Redesigning a minibinder against PbsA1

The target was the eukaryotic protein PbsA1.

Target sequence: MHAETQVAERPATEVKAAEVEEENPRKHGLALMLDEGTRKSHSMAENTQFVTGFFKGLGNRDSFAQLVTSLYFIYQAMEESFQASADAGVRHLDFEELRRVAAIEEDLAYFYGPGWREQLRPSPAAERYCERIRQVAAENPQLLIAHQYTRYLGDLFGGQMMGGMAESSLGLEGGKGTSFYRFPQIPDTKAFITEWYRELNSLPLSSGEKEAIVEEANLVFRLNIDILEELEGSPLAAAWQLVASFFRSKLGLA

Starting binder: SRYEEKWKLALEKLEKVKERIKRLKENPGEKLSQEEIEEIKEVIFDLGYLLYYSLEKGKLSKEEVIERFEEYEKIFEDLIRLQQ

Predicted complex (target, then binder):
Amino acid sequence: MHAETQVAERPATEVKAAEVEEENPRKHGLALMLDEGTRKSHSMAENTQFVTGFFKGLGNRDSFAQLVTSLYFIYQAMEESFQASADAGVRHLDFEELRRVAAIEEDLAYFYGPGWREQLRPSPAAERYCERIRQVAAENPQLLIAHQYTRYLGDLFGGQMMGGMAESSLGLEGGKGTSFYRFPQIPDTKAFITEWYRELNSLPLSSGEKEAIVEEANLVFRLNIDILEELEGSPLAAAWQLVASFFRSKLGLA
Amino acid sequence: SRYEEKWKLALEKLEKVKERIKRLKENPGEKLSQEEIEEIKEVIFDLGYLLYYSLEKGKLSKEEVIERFEEYEKIFEDLIRLQQ
Repeated sequence: MHAETQVAERPATEVKAAEVEEENPRKHGLALMLDEGTRKSHSMAENTQFVTGFFKGLGNRDSFAQLVTSLYFIYQAMEESFQASADAGVRHLDFEELRRVAAIEEDLAYFYGPGWREQLRPSPAAERYCERIRQVAAENPQLLIAHQYTRYLGDLFGGQMMGGMAESSLGLEGGKGTSFYRFPQIPDTKAFITEWYRELNSLPLSSGEKEAIVEEANLVFRLNIDILEELEGSPLAAAWQLVASFFRSKLGLA
Repeated sequence: SRYEEKWKLALEKLEKVKERIKRLKENPGEKLSQEEIEEIKEVIFDLGYLLYYSLEKGKLSKEEVIERFEEYEKIFEDLIRLQQ
């Protein structure tokens, strides 16, 4: 139970940079376990065509603004939990470059004007997501790593495409309303993600701790799907709009 | 063939969707169960994939694909309206 006593062990971080670059960190350790253990959930949530088609089919700034509102509360809970945590693994992975709250505040001010803080509340799905984050932070803070993997790395990896599509679909020129997809402190996204996986694999976690993180990551994918389904309000409408918008695009129809 | 079998199965499932539409029209205010919603989403994606595959592999002409798409649009938009 005392993860701190295992933190003192000699991790692989002493390996020379050249040796680390020759290893693909996604091919071993917890990084591989996450990739394999979330494959089904990952396919559903990273079905970028599904999310993109949804926004193209909606053409609706209000739905996107509601998504940004939900993410504000989620990222706020995440960043408060990370900053407050004494867990060695959480401290190790607490990269300032990943912070999203300030960017989302800019986006919300754009969508809702200067009084946005007073008028916005978390939706039911966002509140459940935030409650899970706070529960994890209090009871087993190592599981915050699963939330960082799913939410932050997902936005970092796919955010340029999703931000561009949202701007295009919703007429949001000049980058207004999509600041949270941009990570100005991370000029080389690929290198950062590779280093993140390397640091993840260096954590002195037991087999049981790694399995728990994978299980939590699958729950987090479900929480994100709940956010998207809530935005549409009709899961059948969301599914049909995705297929229809994709197909209209393929056939050159309006 | 496997292509023809997939179409047959998808169209059988679509007939069940049409039956559910009839039930909903006869029982105003009735909502689909969560299980029914998941089944219907699967039908939507199956039909979308089959239309795409048919177009890409030249199994159907562009005109035939559009005709089927418009048929499915009527069915699913009707269903969605009944659930609002």

All structures and binding outcomes described here were predicted by computation, and none was measured.

1. Should I37E+F76E+I80Y be adopted, the prediction was that the target would be held more weakly. Binder Ile37, Phe76 and Ile80 had together covered target Pro235, Leu236, Ala237 and Trp240. The mutant could not be placed reliably, so its contacts were unknown. Two carboxylates probably suited this nonpolar patch poorly, though the bulkier tyrosine may also have mattered. The starting binder was retained.

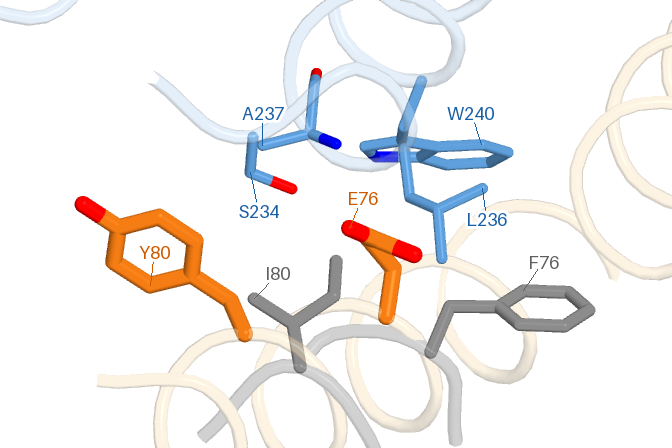
I80Y and F76E near target Ser234, Leu236, Ala237 and Trp240, with old side chains gray, new ones orange and target residues blue. Throughout, dashed lines are the polar contacts of just the one model drawn; the text counts only contacts that most of the models share.

2. K41V+L55Y+E73Q seemed to enhance predicted affinity, and this mutant became the best design so far. On binder helix 2, position 41 exchanged a salt bridge with target Glu229 for packing against Pro235, while Tyr55 kept leucine's contact with target Leu251. On helix 3, Gln73 stayed against target Trp240 and replaced a salt bridge to Arg248 with a hydrogen bond. Nonpolar contact at 41 may have helped, but no replacement was tested alone.

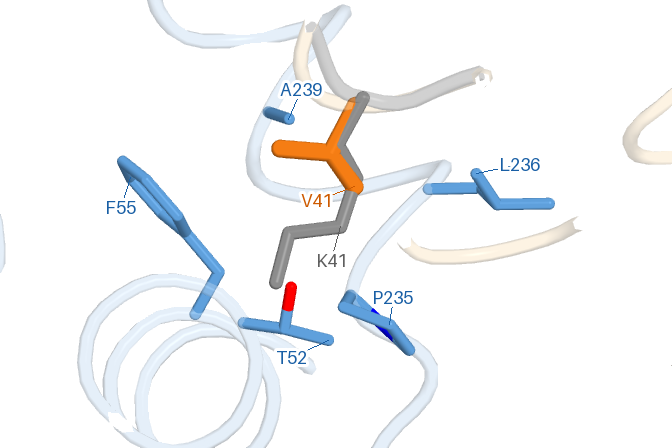
K41V, with the old binder overlaid on the new pose, near target Phe55, Pro235 and Ala239.

3. Should the binder carry Y52W+I80M, its affinity was expected to hold steady. Binder Trp52 lay against target Phe246 and Lys250, as tyrosine had, and Met80 preserved isoleucine's contacts with target Leu236, Ala237 and Trp240. Both sites apparently accepted a side chain of similar character, without finding a new partner. Neither replacement was kept.

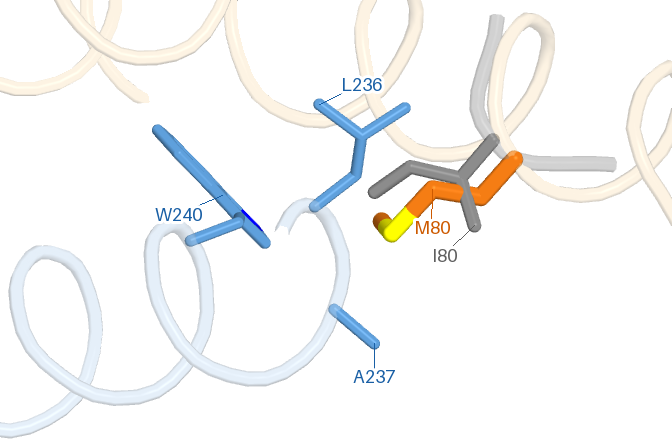
I80M beside target Leu236, Ala237 and Trp240.

4. K62R+E77Q appeared inconsequential for modelled binding and was set aside. On binder helix 3, Arg62 preserved lysine's hydrogen bond to the backbone of target Leu251 but no longer packed against that residue. Gln77 gave up a glancing contact with target Trp240, while binder Leu79 gained one with target Leu236. Arginine, another flexible, positively charged donor, seemed an adequate substitute for lysine.

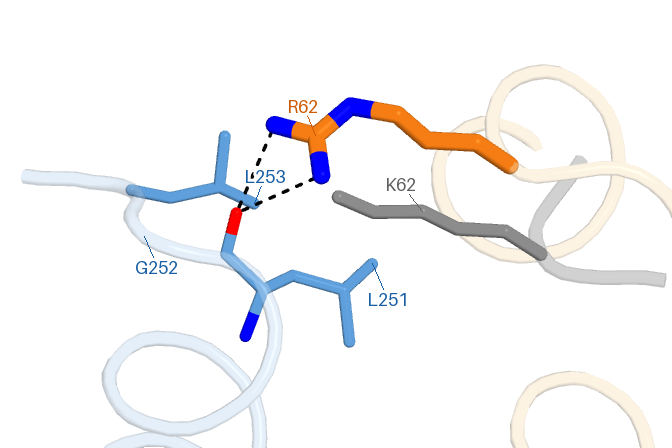
K62R beside target Leu251, Gly252 and Leu253.

5. Under Q34A+E42P, the computed affinity did not appreciably move. On binder helix 2, Ala34 lost a faint contact with target Thr52, while Pro42 rested against target Thr48, which glutamate had only grazed. Proline usually strains a helix, yet no net cost showed here. The pair was not carried forward.

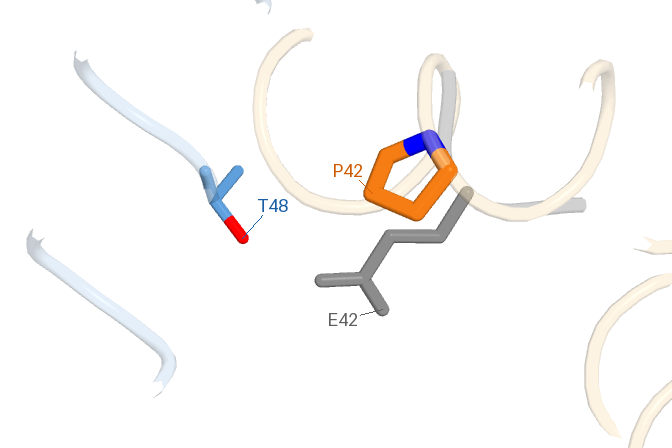
E42P beside target Thr48.

6. Following I40T+V41M, the complex showed improved predicted binding, and both replacements were kept. Binder Thr40 still met target Leu236. Where valine had reached only target Pro235, the longer, flexible Met41 also reached target Phe55 and Ala239. Binder Gln34 and Glu38 gained hydrogen bonds to target Thr52 and Thr48, respectively. Broader packing along helix 2 was a plausible cause, although the two replacements were not separated.

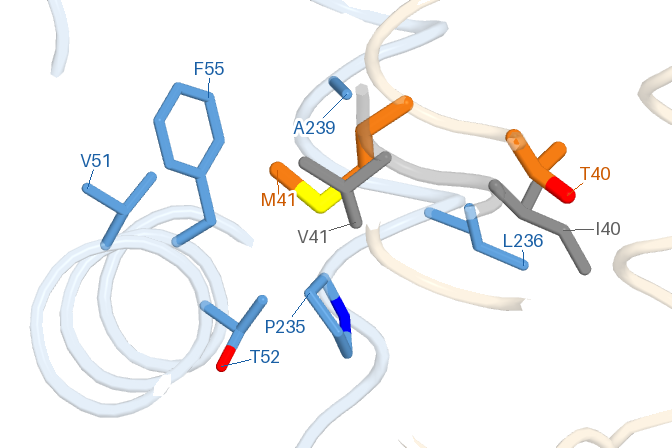
V41M and I40T among target Phe55, Pro235, Leu236 and Ala239.

7. Should Q34I be adopted, the target was predicted to be held more tightly. Binder position 34 gave up its hydrogen bond to target Thr52 and settled against Thr48 and Gln49, while binder Phe45 picked up target Leu242. An exposed hydrogen bond competes with water, so covering the carbon atoms of these polar residues may have been worth more. This single mutant became the best design so far.

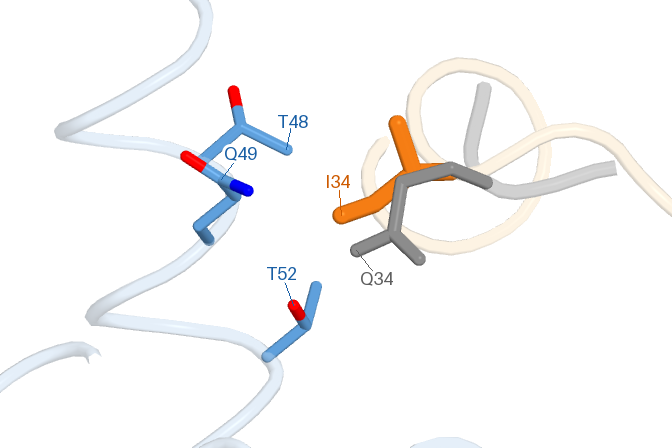
Q34I beside target Thr48, Gln49 and Thr52.

8. Y72F+Q73E seemed to leave computed affinity intact. Binder Phe72 only brushed target Trp240, as tyrosine had, suggesting that the hydroxyl mattered little. Glu73 remained on Trp240 and restored the salt bridge to target Arg248, while binder Phe45 lost target Leu242. The added charge pair brought no net benefit, and the mutant was dropped.

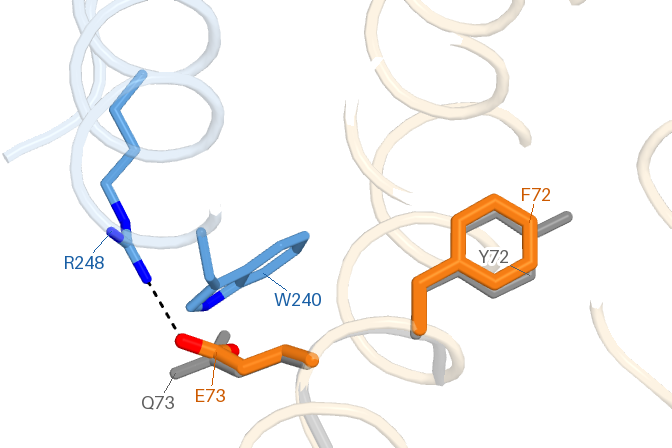
Q73E and Y72F near target Trp240 and Arg248.

9. Should the binder carry L51F+I66L+Y72N, its affinity was predicted to stay about level. Binder Phe51 added target Trp240 to its contact with Phe247, and Leu66 reached target Phe247 and Leu251 as well as Leu253. Asn72 still skimmed Trp240, but binder Met41 lost target Ala239. Touching more hydrophobic residues evidently did not guarantee a better fit, and none of these replacements was kept.

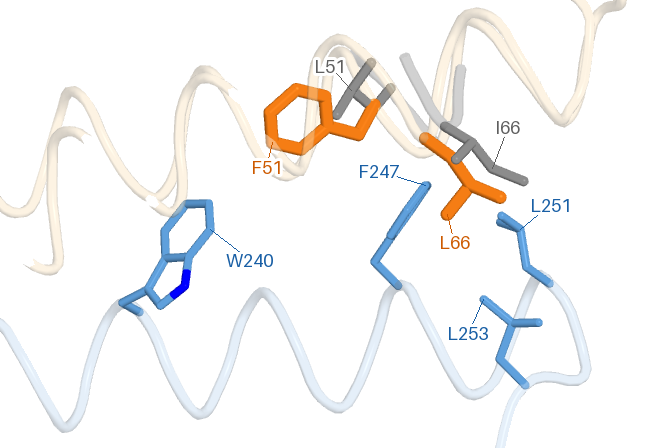
I66L and L51F among target Trp240, Phe247, Leu251 and Leu253.

10. Q73E alone appeared inconsequential for predicted binding. Binder Glu73 again lay on target Trp240 and paired with Arg248. With the replacement isolated, a reasonable inference was that the salt bridge only just repaid the cost of stripping water from its charges. Gln73 stayed.

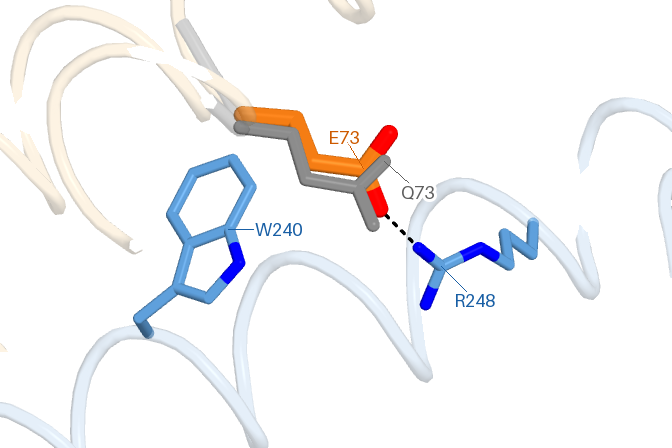
Q73E beside target Trp240 and Arg248.

11. Under I34V+F45G+Y55Q, the modelled affinity moved downward, and the mutant was discarded. Binder Phe45 had packed against target Phe55, Ala239, Leu242 and Val243, and glycine kept none of this. Val34 barely reached target Thr48, and binder Gln55 only grazed target Lys250 and Leu251. New contacts elsewhere, including a salt bridge from binder Glu56 to Lys250, did not compensate. Lost packing along helix 2 was the likely cause, perhaps compounded by glycine loosening the helix.

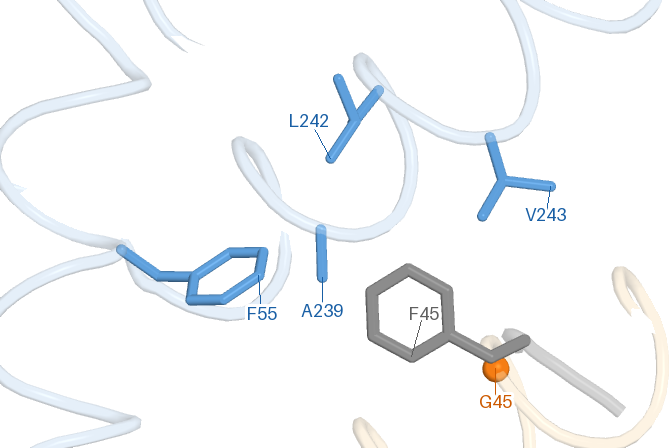
F45G among target Phe55, Ala239, Leu242 and Val243.

12. Following E42K+F69M, the complex showed improved computed binding, making this the best design so far. On binder helix 3, Met69 retained target Trp240, Ala244 and Phe247, and exchanged Arg248 for Val243. Position 42 made no lasting contact before or after, and binder Met41 lost target Pro235. Methionine may have fitted this nonpolar surface better than a rigid ring, but a longer-range effect of the charge reversal could not be excluded.

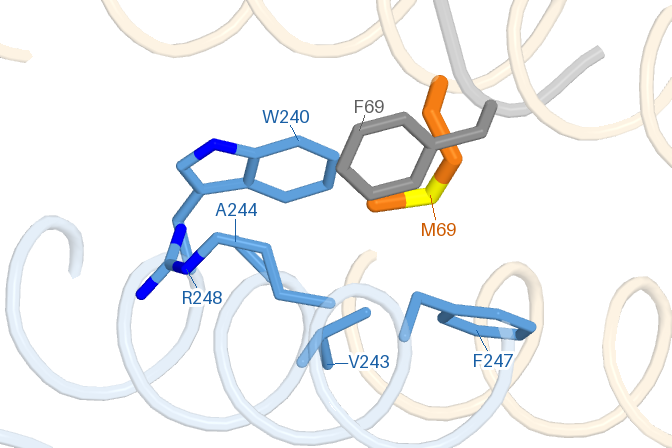
F69M among target Trp240, Val243, Ala244, Phe247 and Arg248.

13. Should Y52N+K62M be adopted, the target was expected to be held more weakly. Binder Asn52 kept tyrosine's partners, target Phe246, Phe247 and Lys250, and added a hydrogen bond to Lys250, which binder Tyr55 now also touched. Met62 stayed against target Leu251 but could not hydrogen-bond to its backbone. Either that loss or the smaller surface at 52 could have been responsible. The pair was rejected.

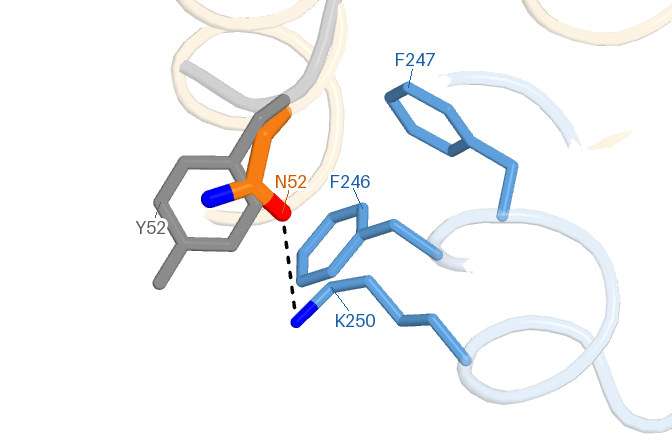
Y52N beside target Phe246, Phe247 and Lys250.

14. K62W seemed to diminish predicted affinity greatly. Binder Trp62 lay against target Phe247 and Leu251, but the hydrogen bond to the Leu251 backbone disappeared, and binder Ile66 lost target Leu253. Arginine had kept that bond and methionine had lost it, so the variants together suggested that this site needed a slender, positively charged donor. Lys62 was retained.

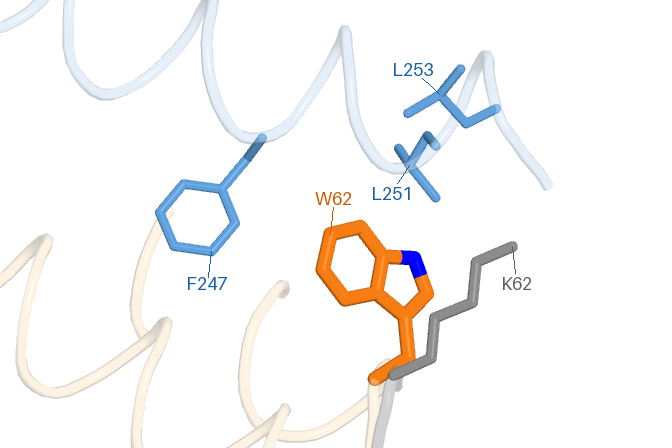
K62W near target Phe247, Leu251 and Leu253.

15. Should the binder carry Y72R, its affinity was predicted to fall sharply. Binder Tyr72 rested against target Trp240 in the best design so far, but the mutant had no trustworthy placement, leaving no new contacts to explain the result. Since mutants containing phenylalanine or asparagine here had been tolerated, arginine's charge or length was a likelier problem than loss of the ring. Tyr72 stayed.

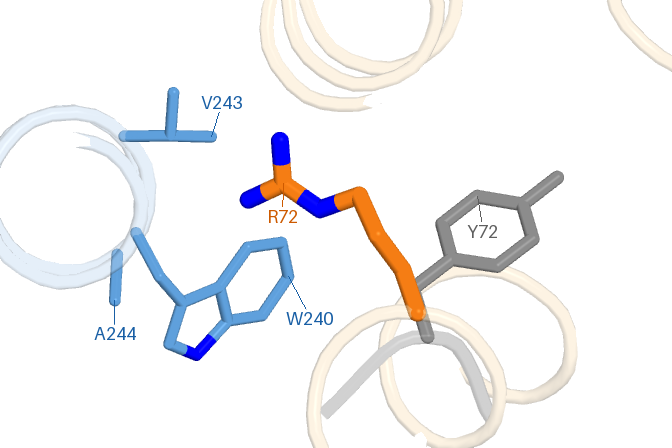
Y72R, overlaid on the earlier design's pose, near target Trp240, Val243 and Ala244.

The best design overall was mutant 12, which differed from the start by Q34I+I40T+K41M+E42K+L55Y+F69M+E73Q. Its predicted binding was far better than that of the starting binder, and its interface was modelled with confidence.

Final binder: SRYEEKWKLALEKLEKVKERIKRLKENPGEKLSIEEIEETMKVIFDLGYLLYYSYEKGKLSKEEVIERMEEYQKIFEDLIRLQQ

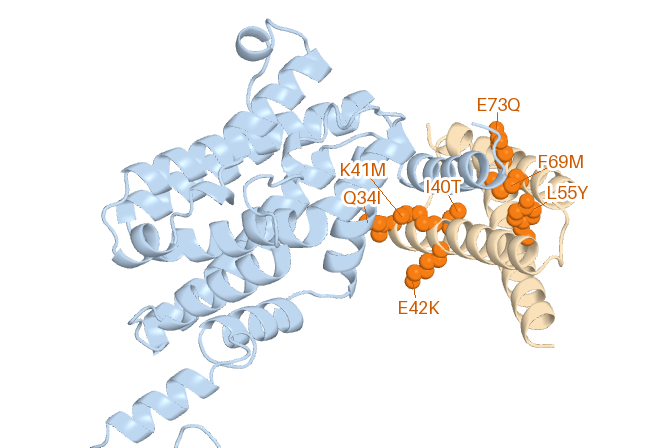
The whole final complex, with the target pale blue, the binder pale orange and side chains that differ from the start as orange spheres.

Taken together, the predictions favored broad nonpolar coverage of the target from Pro235 to Leu253. On binder helix 2, Ile37, Ile44 and Phe45 covered the beginning of that stretch, and Leu51, Tyr52 and Tyr55 its far end. Isoleucine at 34, against target Thr48, Gln49 and Thr52, gave the only gain traced to one replacement. Flexible methionines at binder positions 41 and 69, facing target Phe55 and the surface around Trp240 respectively, each belonged to a favored pair. On helix 3, Tyr72, Gln73 and Phe76 surrounded target Trp240, while Leu79 and Ile80 covered target Leu236.

The predictions also favored lysine or arginine at binder position 62, bonded to the target backbone, and an uncharged residue at 72, but were indifferent to a salt bridge from 73. They argued most strongly against tryptophan at 62 and arginine at 72. Less certainly, because the replacements came in groups, they argued against acidic residues at 37 and 76 and against stripping the aromatic side chains from binder positions 45, 52 and 55.